Side-chain swaps in a minibinder against an alkyl hydroperoxide reductase family protein

The target was an alkyl hydroperoxide reductase subunit C/thiol specific antioxidant domain-containing protein, represented by this sequence: MRADIVPGAHFPDYELTDHTRTRRRLSELQGIDPMIVVLSRGHFCPKDHQQHLELAAFYPKIAVAYTQIVTIATDNILEINEFRSSVGAQWTFLSDSGRKVQQDLDIQEYTDPHHNPMIPHTFVLEPGLVIYKIYNGYWFWGRPSPEELRQDLREVTRKIRPDWDPGAPGLRENWEGDKTQHYPYKERR

The starting design was a minibinder of 64 residues: GLTERQKEILERARRVLAEMEPTDEQWERALRIKDEVERAGVPPEIKEGVRRAFTLAFWYLLDR

The two are predicted to dock like this:
């Protein structure tokens, strides 16, 4: 990994082709939201497949909380479509078949020359592509669990939207009393 | 002011939040209506309030 890719730094604003053959820029996919970027070895990897099954099950929950997910894989367009479909993913997959991201981040997996994949990583990004957390999927900590990602997103939310902090005194009790208490619209009788 | 379609979408989203339970079906319902609100062209202050309401629901239903 490049020495300047660390928490607090900016993740590079890559432009890649997605699973629909559309050019996408990461900053445009993120918008004003937290974003999870998964750097995948490719569709052939059983561990990446398992990670993406878990993410697909988790996705409706974090998407409801306005979190974006993007997968970048060392795969071509056909392969990322097959991968995305096989795990039931509802988010954007980007092709790094040209190894642009792999080479720029200096994350080539030299021990697998047959596939020439990127070393798998998961990034949790604050708005503005700011790196909050980096998971190296080849190290002994491995890929993050949904619970680890949930905690990371809570801390990011607390930082960027302190008035939305679920730990604020009394807020949980008020919400449990009326789940729509903070809803901005009520139809009058 | 809000159009009748915008009012309908906002009321359906409110009902989804009011009935929200931690089941896969309810999370999928919430995701679909949240996406409808995002596309409905509602005023920015209402959109921000909806975003906050869904975010709080996510945290309180998962935070144990």
């Amino acid at each position: 990994m490049r020495a300047d890719i660390v928490p607090g730094a900016h993740f590079p604003d890559y432009e890649l082709t997605d699973h629909t053959r559309t050019r996408r820029r990461l900053s445009e996919l993120q918008g004003i939201d937290p974003m999870i970027v998964v750097l995948s070895r490719g569709h052939f990897c059983p561990k990446d497949h398992q990670q993406h099954l878990e993410l697909a099950a988790f996705y409706p929950k974090i998407a409801v909380a306005y979190t974006q997910i993007v997968t970048i894989a060392t795969d071509n367009i056909l392969e990322i479509n097959e991968f995305r479909s096989s795990v039931g993913a509802q988010w954007t997959f980007l092709s790094d078949s040209g190894r642009k991201v792999q080479q720029d981040l200096d994350i080539q997996e030299y021990t697998d020359p047959h596939h020439n994949p990127m070393i798998p990583h998961t990034f949790v990004l604050e708005p503005g592509l700011v790196i909050y957390k980096i998971y190296n999927g080849y190290w002994f900590w491995g890929r993050p669990s949904p619970e680890e990602l949930r905690q990371d997103l809570r801390e990011v939310t607390r930082k960027i939207r302190p008035d939305w902090d679920p730990g604020a005194p009394g807020l949980r009790e008020n919400w449990e009393g009326d789940k729509t208490q903070h809803y901005p619209y009520k139809e009058r009788r | 002011g809000l159009t009748e379609r915008q009012k309908e979408i906002l009321e359906r989203a409110r009902r989804v939040l009011a009935e929200m339970e931690p089941t896969d079906e309810q999370w999928e319902r919430a995701l679909r209506i949240k996406d409808e609100v995002e596309r409905a062209g509602v005023p920015p202050e209402i959109k921000e309030g909806v975003r906050r309401a869904f975010t709080l629901a996510f945290w309180y239903l998962l935070d144990r």

The site combined helices and loops. The binder's second helix lay along target residues Pro60 to Tyr66, while its first met the loop carrying Tyr183 and Tyr185. Its third helix touched both regions, as well as the target surface from Arg150 to Trp175. All structures were generated computationally, and all effects on binding were predicted from them rather than measured.

(1) The first variant swapped binder Leu10 to Val and Arg51 to Gly, and it underperformed the starting design in silico. Val10 kept the backbone hydrogen bond to target Tyr183. Gly51, however, gave up the arginine's salt bridge with target Asp33 and its packing against Ile32, and only grazed Tyr66. That loss seemed the likelier cause, although the swaps were not separated.

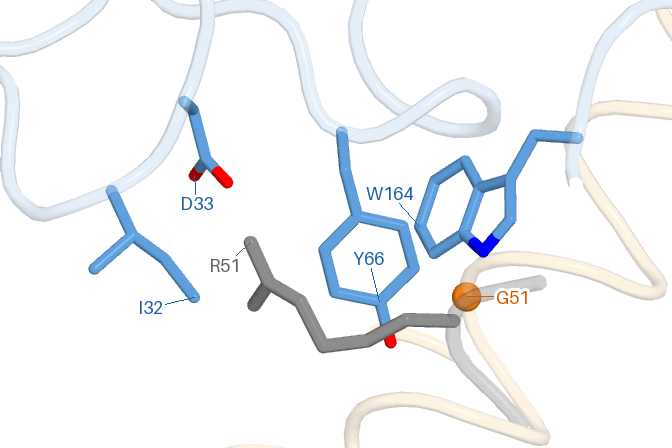
Binder Arg51 to Gly near target Ile32, Asp33, Tyr66 and Trp164, with the old side chain gray, the new one orange and target residues blue. Dashes in these pictures mark polar contacts in a single prediction; the text counts only contacts that most of the models share.

(2) Swapping binder Gly49 to Ala and Tyr60 to Ile was predicted to be neutral. Ile60 lost the tyrosine's hydrogen bonds and its contact with target Leu171, but still rested on Pro166, Arg172 and Trp175. The added methyl group of Ala49 met target Pro184. The starting design remained the best so far.

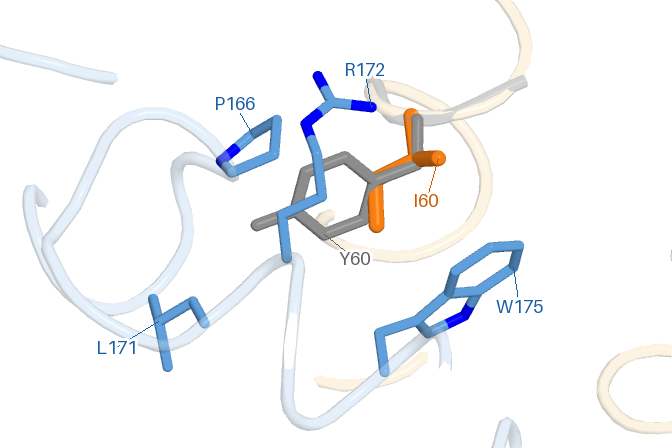
Binder Tyr60 to Ile among target Pro166, Leu171, Arg172 and Trp175.

(3) With the single swap of binder Trp59 to Phe, computed binding went up. The smaller ring kept target Leu153, Arg154 and Pro166 as partners and exchanged packing on Arg150 for Thr157. Next to it, binder Phe58 gained contact with the target's own Phe58, suggesting that the helix settled more snugly in this background. The swap was carried forward.

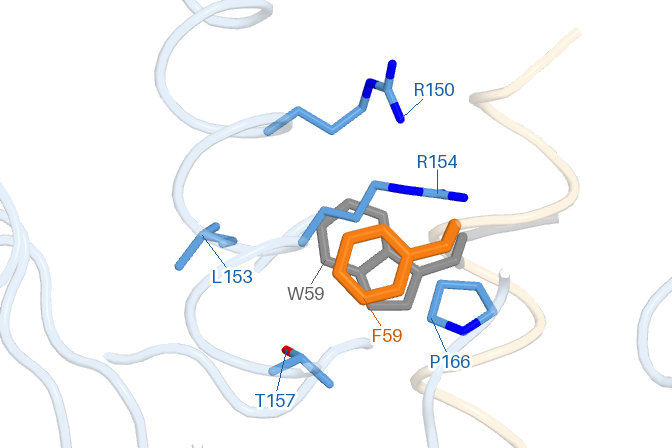
Binder Trp59 to Phe beside target Arg150, Leu153, Arg154, Thr157 and Pro166.

(4) The variant combining binder Lys7 to Arg with Ala57 to Leu outperformed the best design so far in silico. Arg7 lay against target Tyr185, as the lysine had. Leu57 packed against target Trp175, which alanine had scarcely reached, so added nonpolar contact was a plausible, though not isolated, source of the gain. Both swaps were kept.

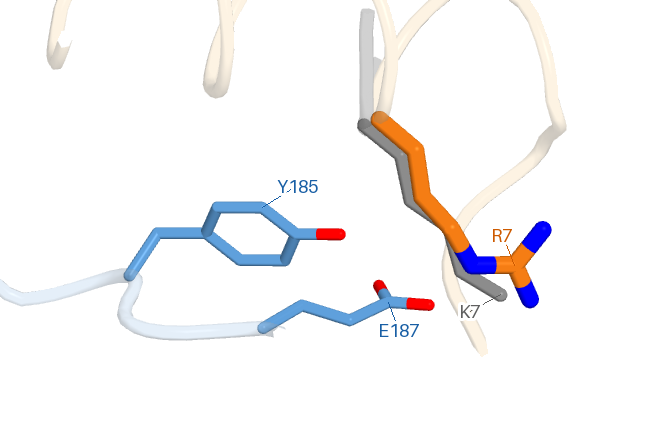
Binder Lys7 to Arg near target Tyr185 and Glu187.

(5) Binder Pro22 to Asp together with Thr55 to Ile was favored by the calculation. Proline had made no lasting contact, whereas Asp22 formed a salt bridge with target Lys61. Ile55 stayed on target Ala65 and exchanged Trp164 for Tyr66. Either the charge pairing or the more hydrophobic side chain could have helped, and both entered the best design so far.

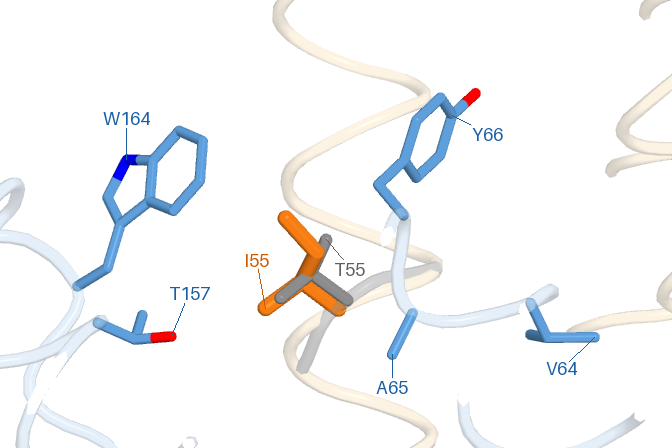
Binder Thr55 to Ile with target Ala65, Tyr66 and Trp164.

(6) Changing binder Trp27 to Val and Arg52 to Trp was expected to reduce affinity. Val27 touched target Pro60 and Lys61 but no longer covered Val64. Trp52 found new packing on target Thr157, Ile160 and Arg161, at the cost of the arginine's hydrogen bond to the Asp163 backbone. The new packing apparently did not repay the losses, and neither swap was kept.

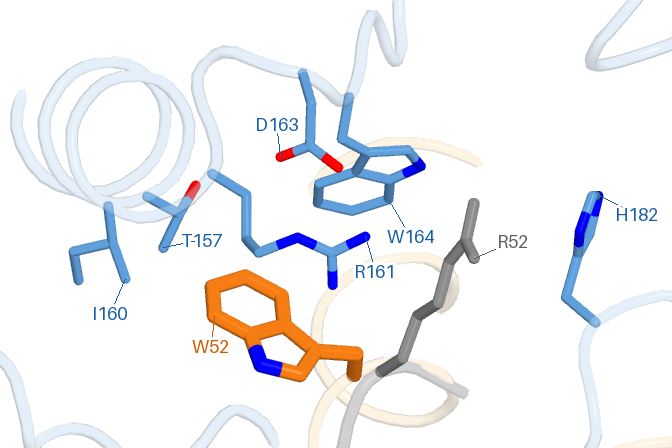
Binder Arg52 to Trp among target Thr157, Ile160, Arg161, Asp163 and Trp164.

(7) When binder Lys34 to Glu was paired with Phe54 to Arg, computed binding went down. Lys34 had hydrogen-bonded to the backbone of target Ala63 and lain across Val64 and Tyr66, while the shorter, acidic glutamate held no stable contact. Arg54 gained hydrogen bonds to target Val64 and Tyr66, but placing a charge on this largely nonpolar patch may have been costly. The variant was set aside.

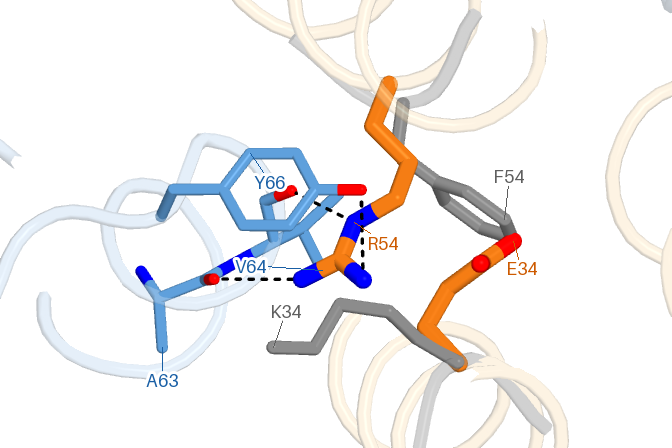
Binder Phe54 to Arg and Lys34 to Glu beside target Ala63, Val64 and Tyr66.

(8) Binder Arg52 to Trp, this time with Phe58 to Tyr, was predicted to be deleterious. Trp52 again gave up the hydrogen bond to target Asp163. Tyr58 bonded to the backbone of target Arg150 but lost touch with target Phe58 and Leu153, suggesting that a hydroxyl fitted this hydrophobic pocket poorly. Either swap could have been responsible, and both were dropped.

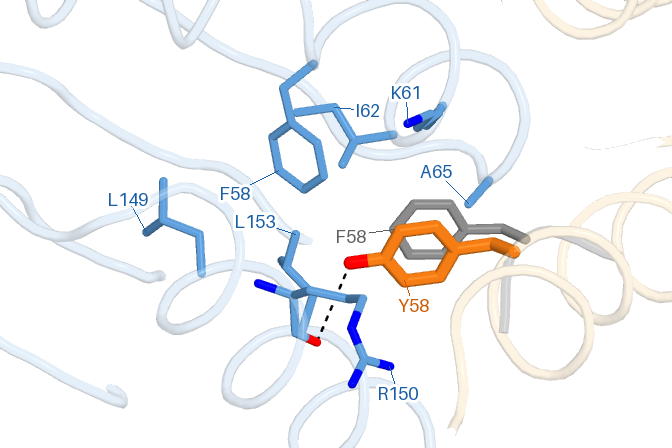
Binder Phe58 to Tyr among target Phe58, Ile62, Ala65, Arg150 and Leu153.

(9) The next variant carried binder Arg51 to His and Ile55 to Trp, and the calculation disfavored it. His51 retained target Tyr66 and Trp164 but lost Ile32 and the Asp33 salt bridge, as glycine had. The bulky Trp55 left target Ala65 and Tyr66 for Thr157, Trp164 and Pro166. Both swaps may have loosened the fit around target Tyr66, and neither was adopted.

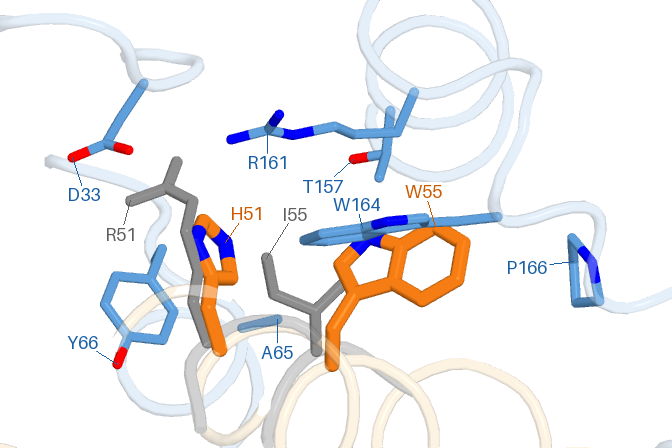
Binder Arg51 to His and Ile55 to Trp near target Asp33, Ala65, Tyr66 and Trp164.

(10) With binder Leu10 to Ile and Lys34 to Trp, computed binding went down sharply. Ile10 preserved the leucine's contacts. Trp34 still covered target Ala63, Val64 and Tyr66, but hydrogen-bonded to Tyr66 instead of the Ala63 backbone, and binder Ala30 and Leu31 lost contacts nearby. The large ring may have displaced the second helix, although the contacts did not fully explain so large a drop. The pair was discarded.

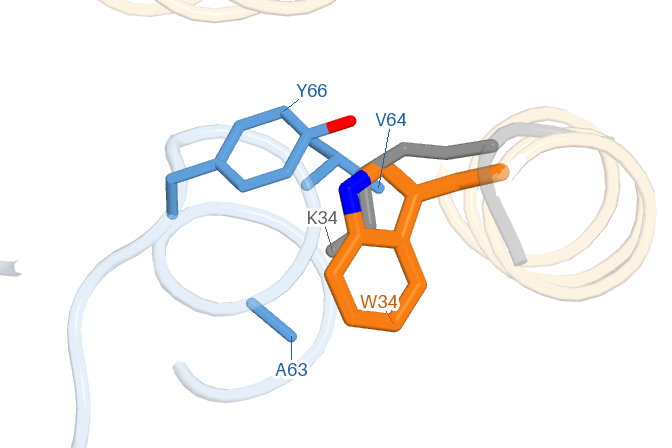
Binder Lys34 to Trp against target Ala63, Val64 and Tyr66.

(11) On its own, binder Tyr60 to Leu left computed binding essentially unchanged. Like isoleucine earlier, leucine kept the packing on target Pro166, Arg172 and Trp175 without a hydrogen bond to the Pro166 backbone. Nonpolar bulk therefore seemed to matter more here than the hydroxyl. Tyr60 stayed in the design.

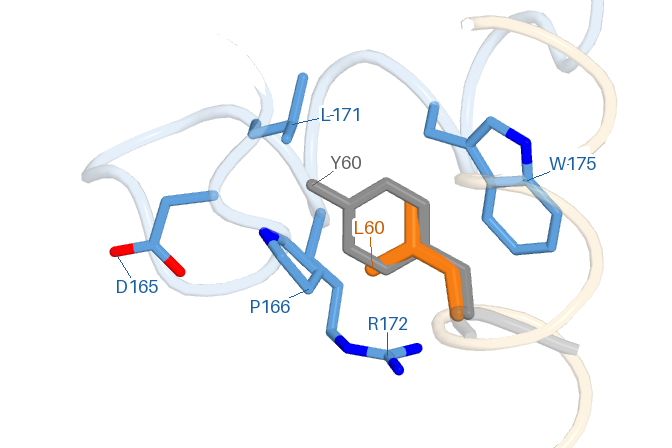
Binder Tyr60 to Leu with target Pro166, Leu171, Arg172 and Trp175.

(12) Swapping binder Trp27 to Ser and Phe54 to Asp was predicted to be strongly deleterious. Both aromatic rings had rested on target Val64, and neither replacement did, since Ser27 met target Pro60 and Lys61 while Asp54 met Tyr66. Stripping this hydrophobic cover probably outweighed a new salt bridge between binder Asp24 and target Lys61. The variant went no further.

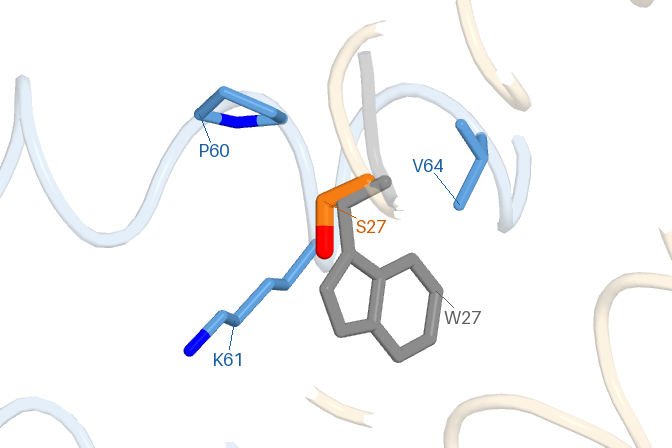
Binder Trp27 to Ser beside target Pro60, Lys61 and Val64.

(13) A variant with binder Leu17 to Val and Phe59 to Leu roughly matched the best design so far in silico, and did not replace it. Val17 shifted from target Tyr183 to Lys179 and Thr180. Leu59 kept target Arg154 and Thr157 while losing Leu153 and Pro166, which suggested that an aromatic ring was not essential there.

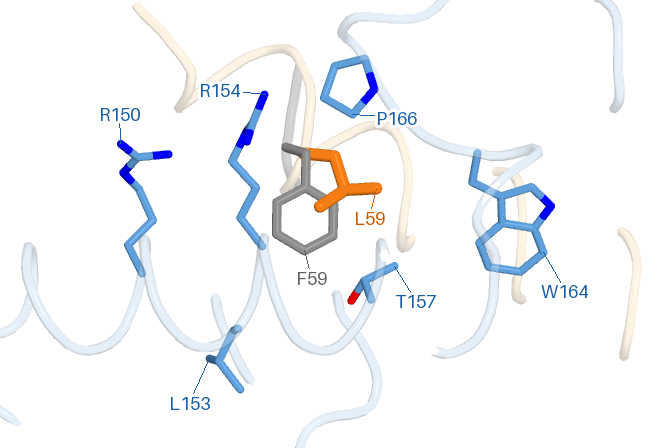
Binder Phe59 to Leu near target Leu153, Arg154, Thr157 and Pro166.

(14) Binder Arg14 to Gly, combined with the reversal of Phe59 to Trp, was predicted to be neutral. Gly14 largely withdrew from target Thr180 and Tyr183, and Trp59 lay against target Arg154, Arg158 and Pro166. The earlier advantage of phenylalanine was not evident, perhaps because new contacts compensated, including a salt bridge from binder Arg15 to target Glu187. Neither swap was retained.

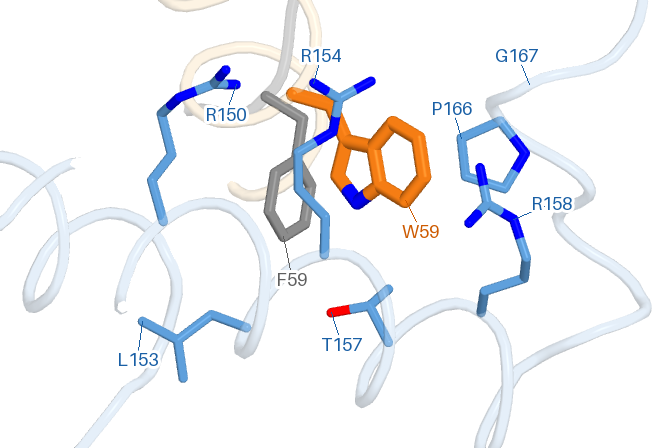
Binder Phe59 to Trp with target Arg154, Thr157, Arg158 and Pro166.

(15) The variant bearing binder Leu31 to Asp and Phe58 to Asp underperformed in silico. Asp31 all but lost the leucine's packing on target Pro60, Ala63 and Val64. Asp58 formed salt bridges with target Arg150 and Arg154, but vacated the pocket lined by target Phe58, Ile62, Ala65 and Leu153. Charge pairs apparently could not replace the lost nonpolar contact, and the swaps were dropped.

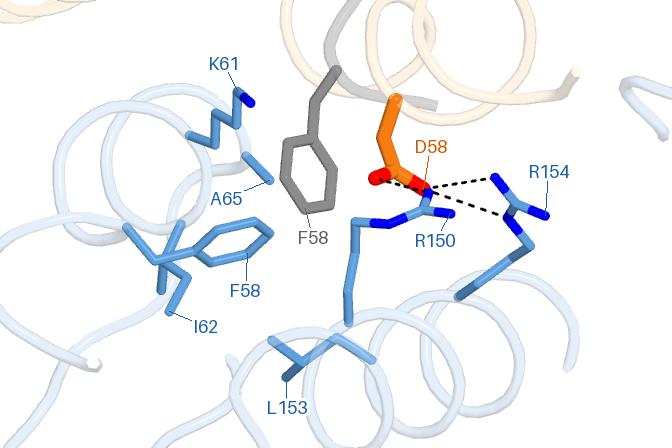
Binder Phe58 to Asp among target Phe58, Ile62, Arg150, Leu153 and Arg154.

(16) Binder Glu48 to Asp with Leu56 to Ser was expected to leave affinity about the same. The shorter acid kept the salt bridge to target Arg161. Ser56 lost the leucine's packing on target Pro166 and His182, a loss that was either minor or offset elsewhere. The best design so far was unchanged.

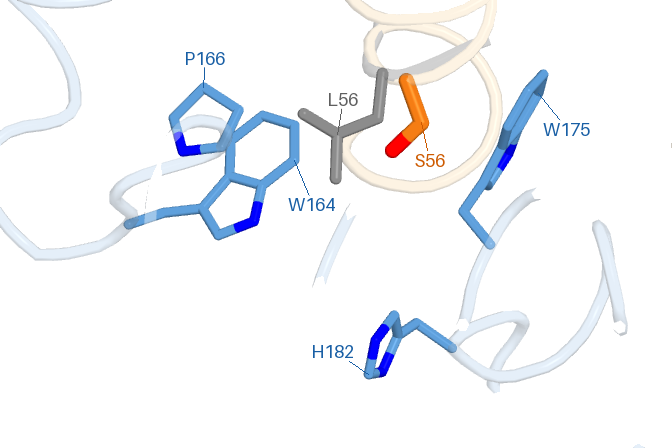
Binder Leu56 to Ser near target Trp164, Pro166, Trp175 and His182.

The best design overall was variant 5, which carried Lys7 to Arg, Pro22 to Asp, Thr55 to Ile, Ala57 to Leu and Trp59 to Phe. It far outperformed the starting design in silico, and its interface was predicted with confidence. Its sequence was: GLTERQREILERARRVLAEMEDTDEQWERALRIKDEVERAGVPPEIKEGVRRAFILLFFYLLDR

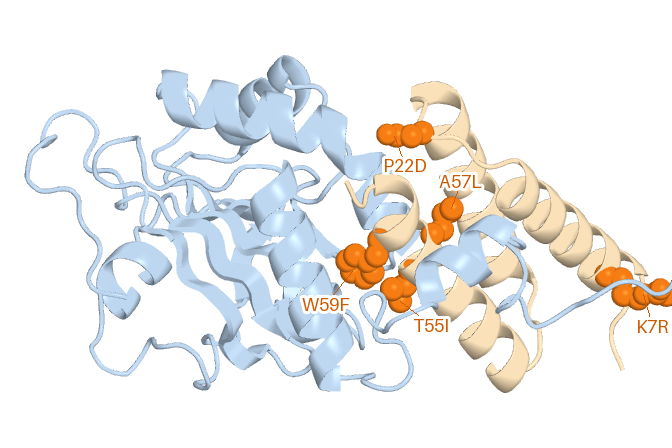
The final complex, with the target pale blue, the binder pale orange and side chains that differ from the start as orange spheres.

The predictions favored a binder that laid hydrophobic side chains over target Val64 and into the pocket beside Ile62 and Leu153. Binder Trp27, Leu31, Phe54 and Phe58 served this role, with Ile55 on target Ala65 and Tyr66, and Leu57 on target Trp175. Around this core, the favored design joined binder Lys34 and Arg52 to the backbones of target Ala63 and Asp163, and paired binder Arg51 and Asp22 with target Asp33 and Lys61. Most of these preferences were inferred from paired swaps, and only Phe59 was isolated as a gain.

Binder position 59 nevertheless accepted other large nonpolar residues in combination, as position 60 accepted aliphatic ones, and shorter side chains were tolerated at 14, 17, 48 and 56. The calculations disfavored variants that put small or charged residues in the hydrophobic core, tyrosine at 58, or tryptophan at 34, 52 or 55, and those that removed Lys34 or Arg51, even when new hydrogen bonds or salt bridges appeared in exchange.